Client: The target is a DUF4259 domain-containing protein from Anaeromyxobacter sp. PSR-1, with this sequence: MGAWGSGVLQDDTALDFLDELRASDHPLDVMRDAFEAAATADYLEYGAGHGALVGAAVVDAILNGGTLGEEDQELETWISALDSGAAAGLRSAAVKACRRLIAPGSELDELWSENEEEYPRWRRGVEHIIQRLEAGAQPISHE

The starting binder is this nanobody: EVQLVESGGGLVQAGGSLRLSCVASGITIGNHDLAWYRQPPGNERDWVATILPRKTYYADSVKGRFTVSRDNAKNTLYLQMNSLEPEDTATYYCWDDNEIIWGQGTLVTVSS

This is the structural model for those sequences.
Amino acid sequence: MGAWGSGVLQDDTALDFLDELRASDHPLDVMRDAFEAAATADYLEYGAGHGALVGAAVVDAILNGGTLGEEDQELETWISALDSGAAAGLRSAAVKACRRLIAPGSELDELWSENEEEYPRWRRGVEHIIQRLEAGAQPISHE
Amino acid sequence: EVQLVESGGGLVQAGGSLRLSCVASGITIGNHDLAWYRQPPGNERDWVATILPRKTYYADSVKGRFTVSRDNAKNTLYLQMNSLEPEDTATYYCWDDNEIIWGQGTLVTVSS
Repeated sequence: MGAWGSGVLQDDTALDFLDELRASDHPLDVMRDAFEAAATADYLEYGAGHGALVGAAVVDAILNGGTLGEEDQELETWISALDSGAAAGLRSAAVKACRRLIAPGSELDELWSENEEEYPRWRRGVEHIIQRLEAGAQPISHE
Repeated sequence: EVQLVESGGGLVQAGGSLRLSCVASGITIGNHDLAWYRQPPGNERDWVATILPRKTYYADSVKGRFTVSRDNAKNTLYLQMNSLEPEDTATYYCWDDNEIIWGQGTLVTVSS
């Protein structure tokens, strides 16, 4: 496992997917495809799991604000340029993909579950993204 | 079987109007997050509009000209397109974000 922490971007595969998004002319399409792949997977493999997780974190960042757990001005600028209306149309798919990620038959869930101390932190992170997205995807209205 | 079926496309002169419909079957879409996308000939699919239960969003290129709406009694999503331009020529698709499904598409051609 190429992870050095439980944060969304604390994994080499997660960073590779983010690089793919930032290089794409159509990052929201790439994210949508990642959600579809996760939702329909018989077994959710490591790479697809990170695609779903990073994609959902980006949707959450667009709609609700935030930094994906990193202070990175270049990343924040990139996120701020993405269409919030397009991201709003991916909210439910992102939730569904995240729920798939923490369900049985997910490689990431299985690997993290072997670490009793860190698994709750990782799982809570995924659940927080779900909770923020399920709250109706409201923009941060206060500054 | 769950399906989305678009209709209402056709040939229209620049400045004209069309209304697209997307009829859902096998599911109820009343509280779903729905969207319209379009794919210009030879290009990738572009986001057009999103409708949530209480909010709507539009791409900058269509804002003020297009209106998305839904009729829950008819289980149908609509896209009213006014002041059409040749650049609006595309196949239009509806997307149900809750079900993660696409419609089949309806072609809109805007002549100058």

Where does it sit?

Consultant: On a mostly helical face of the target, spanning His26 to Glu36 and Asp83 to Lys96. The nanobody's CDR2 and framework Trp47 cover the small residues around target Gly85, while CDR3 reaches from target Arg32 to Lys96. Numbering is sequential along each chain, with no antibody scheme. All structures and outcomes here are computed, not measured.

Client: The first trial is N98E, in CDR3. How does it fare?

Consultant: It ranks worse than the start and is dropped. Binder Asn98 only grazes target Ser92 and Lys96, and with the longer, charged glutamate the nanobody has no reliable placement. Such faint contacts don't explain the loss.

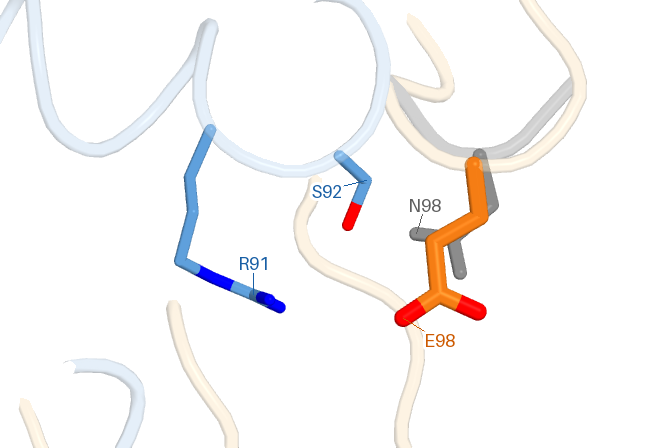
N98E beside target Arg91 and Ser92, with the old side chain in gray, the new one in orange and target residues in blue. Each close-up shows one of several predicted models, with close polar atoms joined by dashes; some don't hold up in repeat predictions, and the text doesn't count them.

Client: What about D33G, in CDR1?

Consultant: The modelled interface improves, making this the best design so far. Binder Asp33 forms a salt bridge with target Arg91 and a hydrogen bond to Ser92. Glycine makes no lasting contact, and binder Asp97 also stops resting against target Ala93. Lost contacts don't explain a gain, but both aspartates face the same stretch of target, so removing one may relieve crowded negative charge.

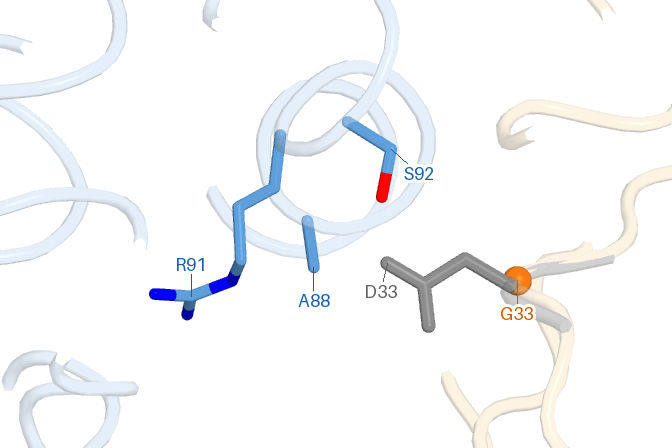
D33G with target Ala88, Arg91 and Ser92.

Client: With Gly33 in place, what does N98D do?

Consultant: It ranks about the same, so Asn98 stays. Either residue makes a backbone hydrogen bond with target Lys96, which may be why trading an amide for a similarly sized acid matters little.

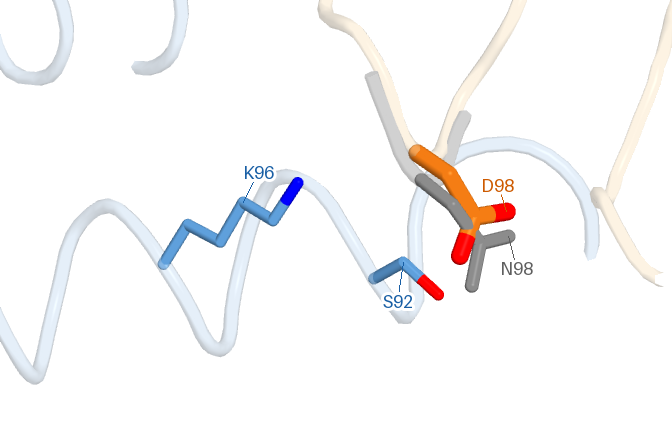
N98D near target Ser92 and Lys96.

Client: And D97R, next door in CDR3?

Consultant: It is predicted to bind far worse. Binder Asp97 nestles against target Gly89, Leu90 and Ser92 and hydrogen-bonds to the backbone of Arg91, Ser92 and Ala93. A short carboxylate suits exposed backbone amides. Arginine, long and positive, presumably cannot fill that role, and the variant finds no convincing pose.

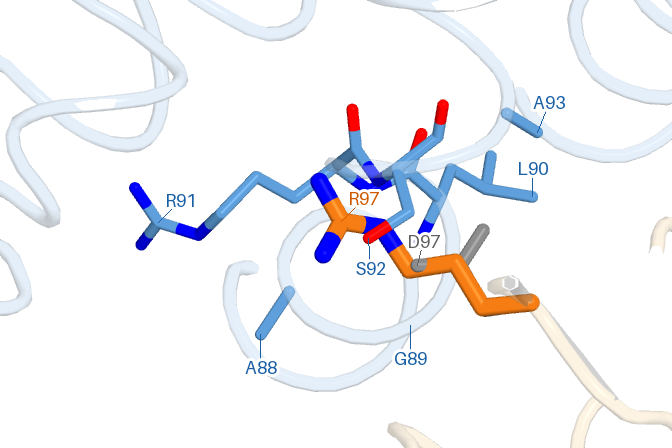
D97R laid onto the earlier design's pose, with target Ala88 through Ala93.

Client: How does Y57I, in CDR2, compare?

Consultant: It comes out far behind in the prediction. Binder Tyr57 lies over target Gly85 and Ala88, whereas with isoleucine the nanobody's position becomes uncertain. Such small residues leave a shallow surface that a broad ring probably covers better than a branched chain.

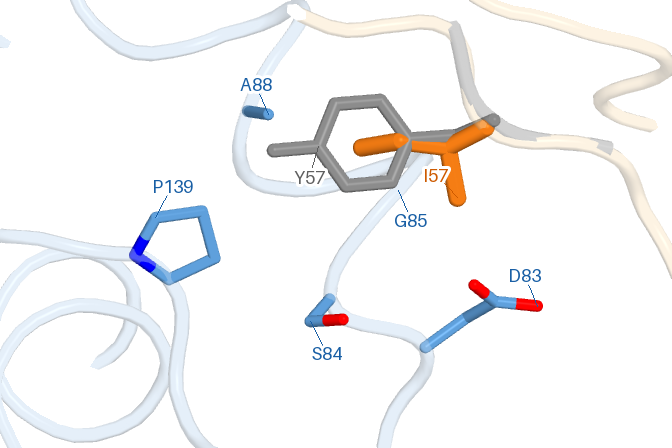
Y57I superimposed on the earlier design's pose, near target Gly85 and Ala88.

Client: What happens with L52G/I100M, in CDR2 and CDR3?

Consultant: The pair ranks better, and both edits are kept. Binder Leu52 only brushes target Ala88, and Gly52 has no stable contact. Binder Ile100 touches target Glu36, Ala93 and Lys96; the longer, flexible Met100 keeps these and reaches Phe35 and Ala39 too. In the framework, Tyr37 gains a hydrogen bond to target Arg32, while Trp102 loses its bond to target Glu36. Fuller packing between the helices is a plausible cause, but this trial alone can't separate the edits.

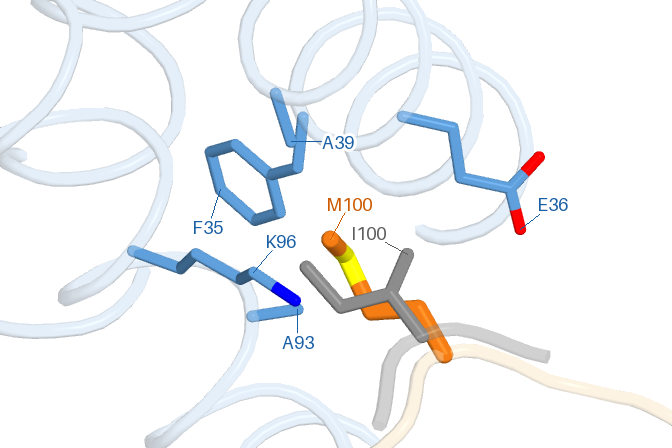
I100M among target Phe35, Glu36, Ala39, Ala93 and Lys96.

Client: R54E reverses a charge in CDR2. What is the result?

Consultant: It comes out ahead in the prediction and joins the best design so far. Binder Arg54 rests against target Pro139, in the loop near the C-terminus. Glu54 keeps that contact, adds Ile140 and hydrogen-bonds to its backbone. An acceptor may suit this exposed main chain better than arginine does.

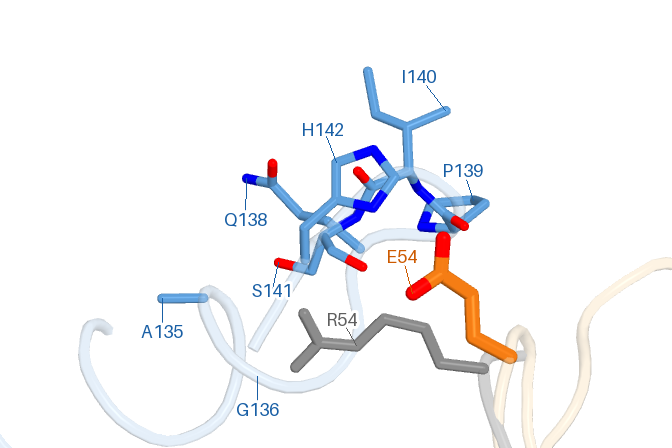
R54E beside the target stretch that includes Pro139 and Ile140.

Client: What about W95E, in CDR3?

Consultant: The modelled interface deteriorates sharply. Binder Trp95 lies against target Arg32 and hydrogen-bonds to the backbone of Gly89; with glutamate, no dependable pose emerges. An acid might look attractive near arginine, but this spot seems to need the indole's broad face and hydrogen-bond donor.

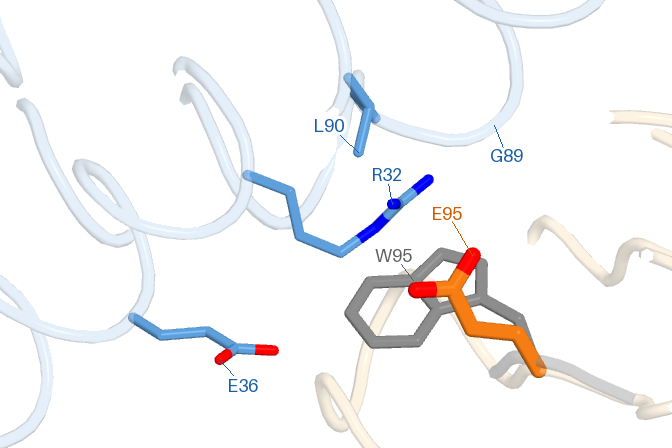
W95E laid onto the earlier design's pose, with target Arg32, Glu36, Gly89 and Leu90.

Client: And G33D, restoring the starting residue?

Consultant: It ranks far worse. Where glycine has no regular partner, binder Asp33 regains its salt bridge with target Arg91, yet the design suffers. This fits the idea that another acid near binder Asp97 costs more than the bridge returns.

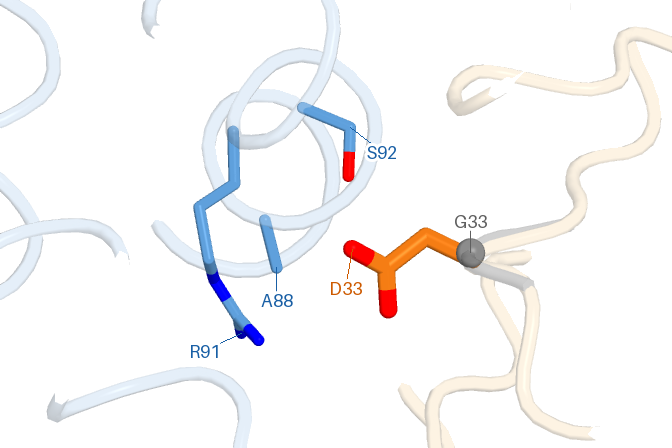
G33D with target Ala88, Arg91 and Ser92.

Client: How does the reversion M100I do?

Consultant: It is predicted to bind much worse. Isoleucine retains target Glu36, Ala93 and Lys96 but gives up Phe35 and Ala39. Binder Tyr37 loses its hydrogen bond to target Arg32, and binder Glu44 its packing against target His26. New contacts from binder Trp95 and Asp97 don't compensate. This isolates Met100 as valuable, probably for its reach.

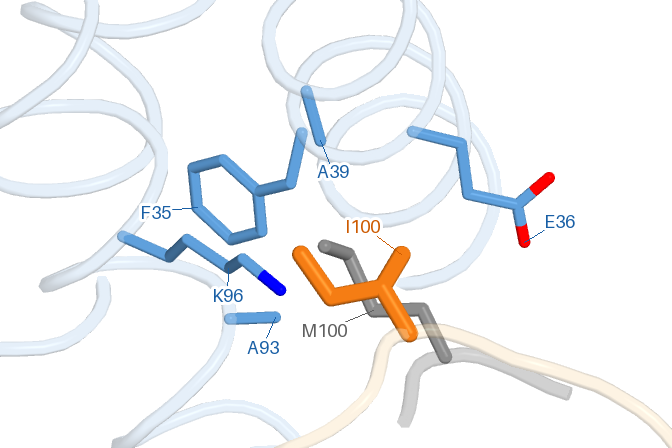
M100I among target Phe35, Glu36, Ala39, Ala93 and Lys96.

Client: What about D97S/M100I, both in CDR3?

Consultant: That combination falls far behind the best design so far in the prediction. Binder Ser97 hydrogen-bonds to the backbone of target Gly89, Ser92 and Ala93, but lacks aspartate's packing and its bond to Arg91. Ile100 again misses target Phe35 and Ala39, and binder Tyr37 and Trp95 lose their hydrogen bonds. Either edit could contribute.

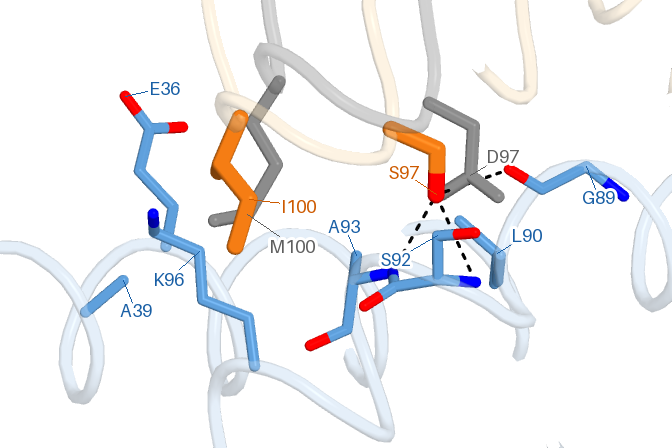
D97S/M100I with target residues including Glu36, Ala39, Gly89, Ser92 and Ala93.

Client: And G33D/D97S, across CDR1 and CDR3?

Consultant: It ranks about level, so Gly33 and Asp97 stay. Ser97 again trades aspartate's contacts for bonds to the backbone of target Gly89, Ser92 and Ala93. Binder Asp33, unlike glycine, leans on target Arg91 and hydrogen-bonds to both the side chain and backbone of Ser92. Since G33D alone is so costly, Asp33 appears acceptable once Asp97 is gone, as though this patch accommodates just one acid.

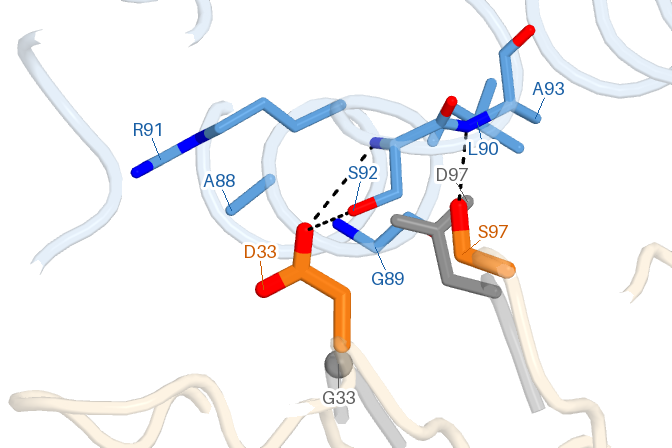
G33D/D97S with target Ala88 through Ala93.

Client: What does T50V/Y57K do in CDR2?

Consultant: It ranks far worse, with no trustworthy placement. Binder Thr50 hydrogen-bonds to the backbone of target Gly85 and touches Ala88, while Tyr57 covers both. Valine removes the hydroxyl, and lysine replaces the ring with a flexible, charged chain. Both changes may hurt, but their shares are unknown.

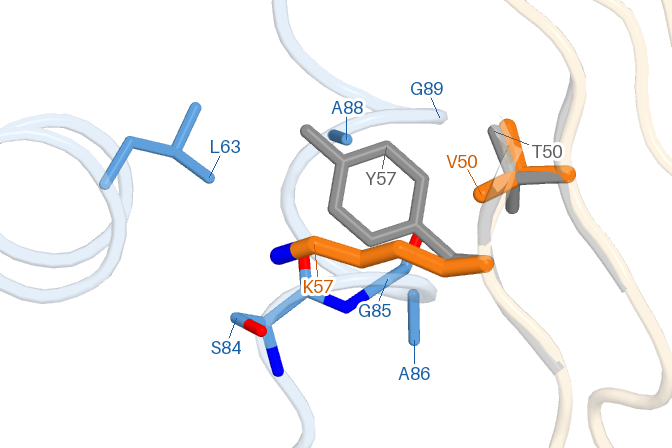
T50V/Y57K superimposed on the earlier design's pose, near target Gly85, Ala88 and Gly89.

Client: How about P53I/D97S, in CDR2 and CDR3?

Consultant: The modelled interface deteriorates greatly. Binder Pro53 sits against target Ala137 and Pro139, and Asp97 holds the backbone around target Ser92; the variant has no settled pose to compare. Proline may help shape CDR2, but its effect isn't isolated here.

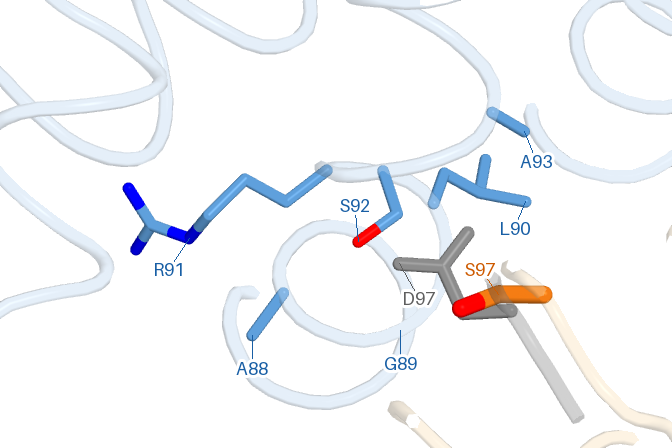
The D97S edit of this pair, with target Ala88 through Ala93.

Client: And D97S by itself?

Consultant: It is predicted to bind far worse. Binder Ser97 bonds to the backbone of target Gly89 and Ala93, losing aspartate's packing and its bonds to Arg91 and Ser92. Binder Trp95 also loses its bond to target Gly89, although it and Thr50 gain some packing. Since G33D/D97S holds level, the likely problem is leaving this patch with no acid.

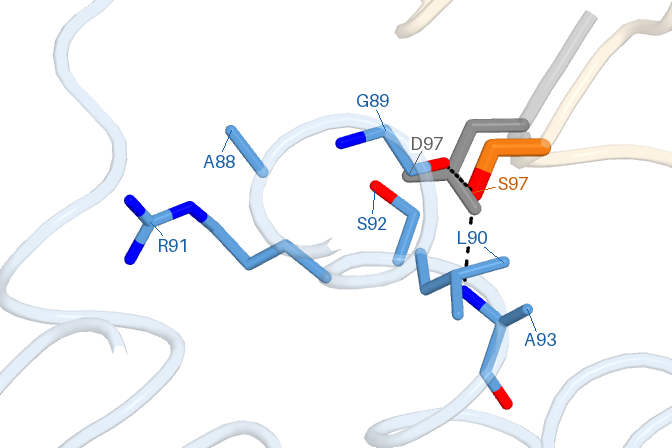
D97S alone, with target Ala88 through Ala93.

Client: Which design is best overall?

Consultant: The one carrying D33G/L52G/R54E/I100M. It ranks far better than the start, and its interface is predicted with confidence: EVQLVESGGGLVQAGGSLRLSCVASGITIGNHGLAWYRQPPGNERDWVATIGPEKTYYADSVKGRFTVSRDNAKNTLYLQMNSLEPEDTATYYCWDDNEMIWGQGTLVTVSS

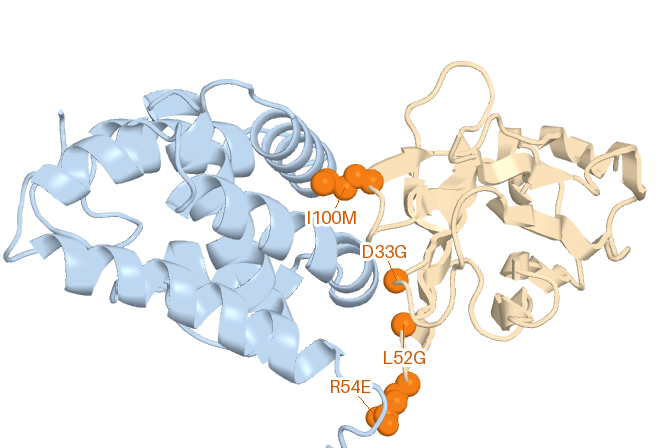
The whole final complex, with the target in pale blue, the binder in pale orange and side chains that differ from the start as orange spheres.

Client: So what does this target want from a binder?

Consultant: The predictions favor a single short acid near target Arg91 and Ser92, supplied by binder Asp97 with glycine at position 33, though Asp33 with Ser97 does about as well. They favor aromatic rings at binder Trp95, against target Arg32, and at binder Tyr57, over target Gly85 and Ala88. Position 100 does best with methionine's long, flexible hydrophobic chain, reaching target Phe35 and Ala39, and position 54 with glutamate, bonding to the backbone of target Ile140.

Binder Thr50 and Pro53 and framework Tyr37, Glu44, Trp47 and Trp102 also line the modelled interface, but their individual worth is untested, as is that of Gly52. The predictions argue against acids at both 33 and 97 or at neither, arginine at 97, glutamate at 98, isoleucine at 100, and giving up the rings at 57 or 95.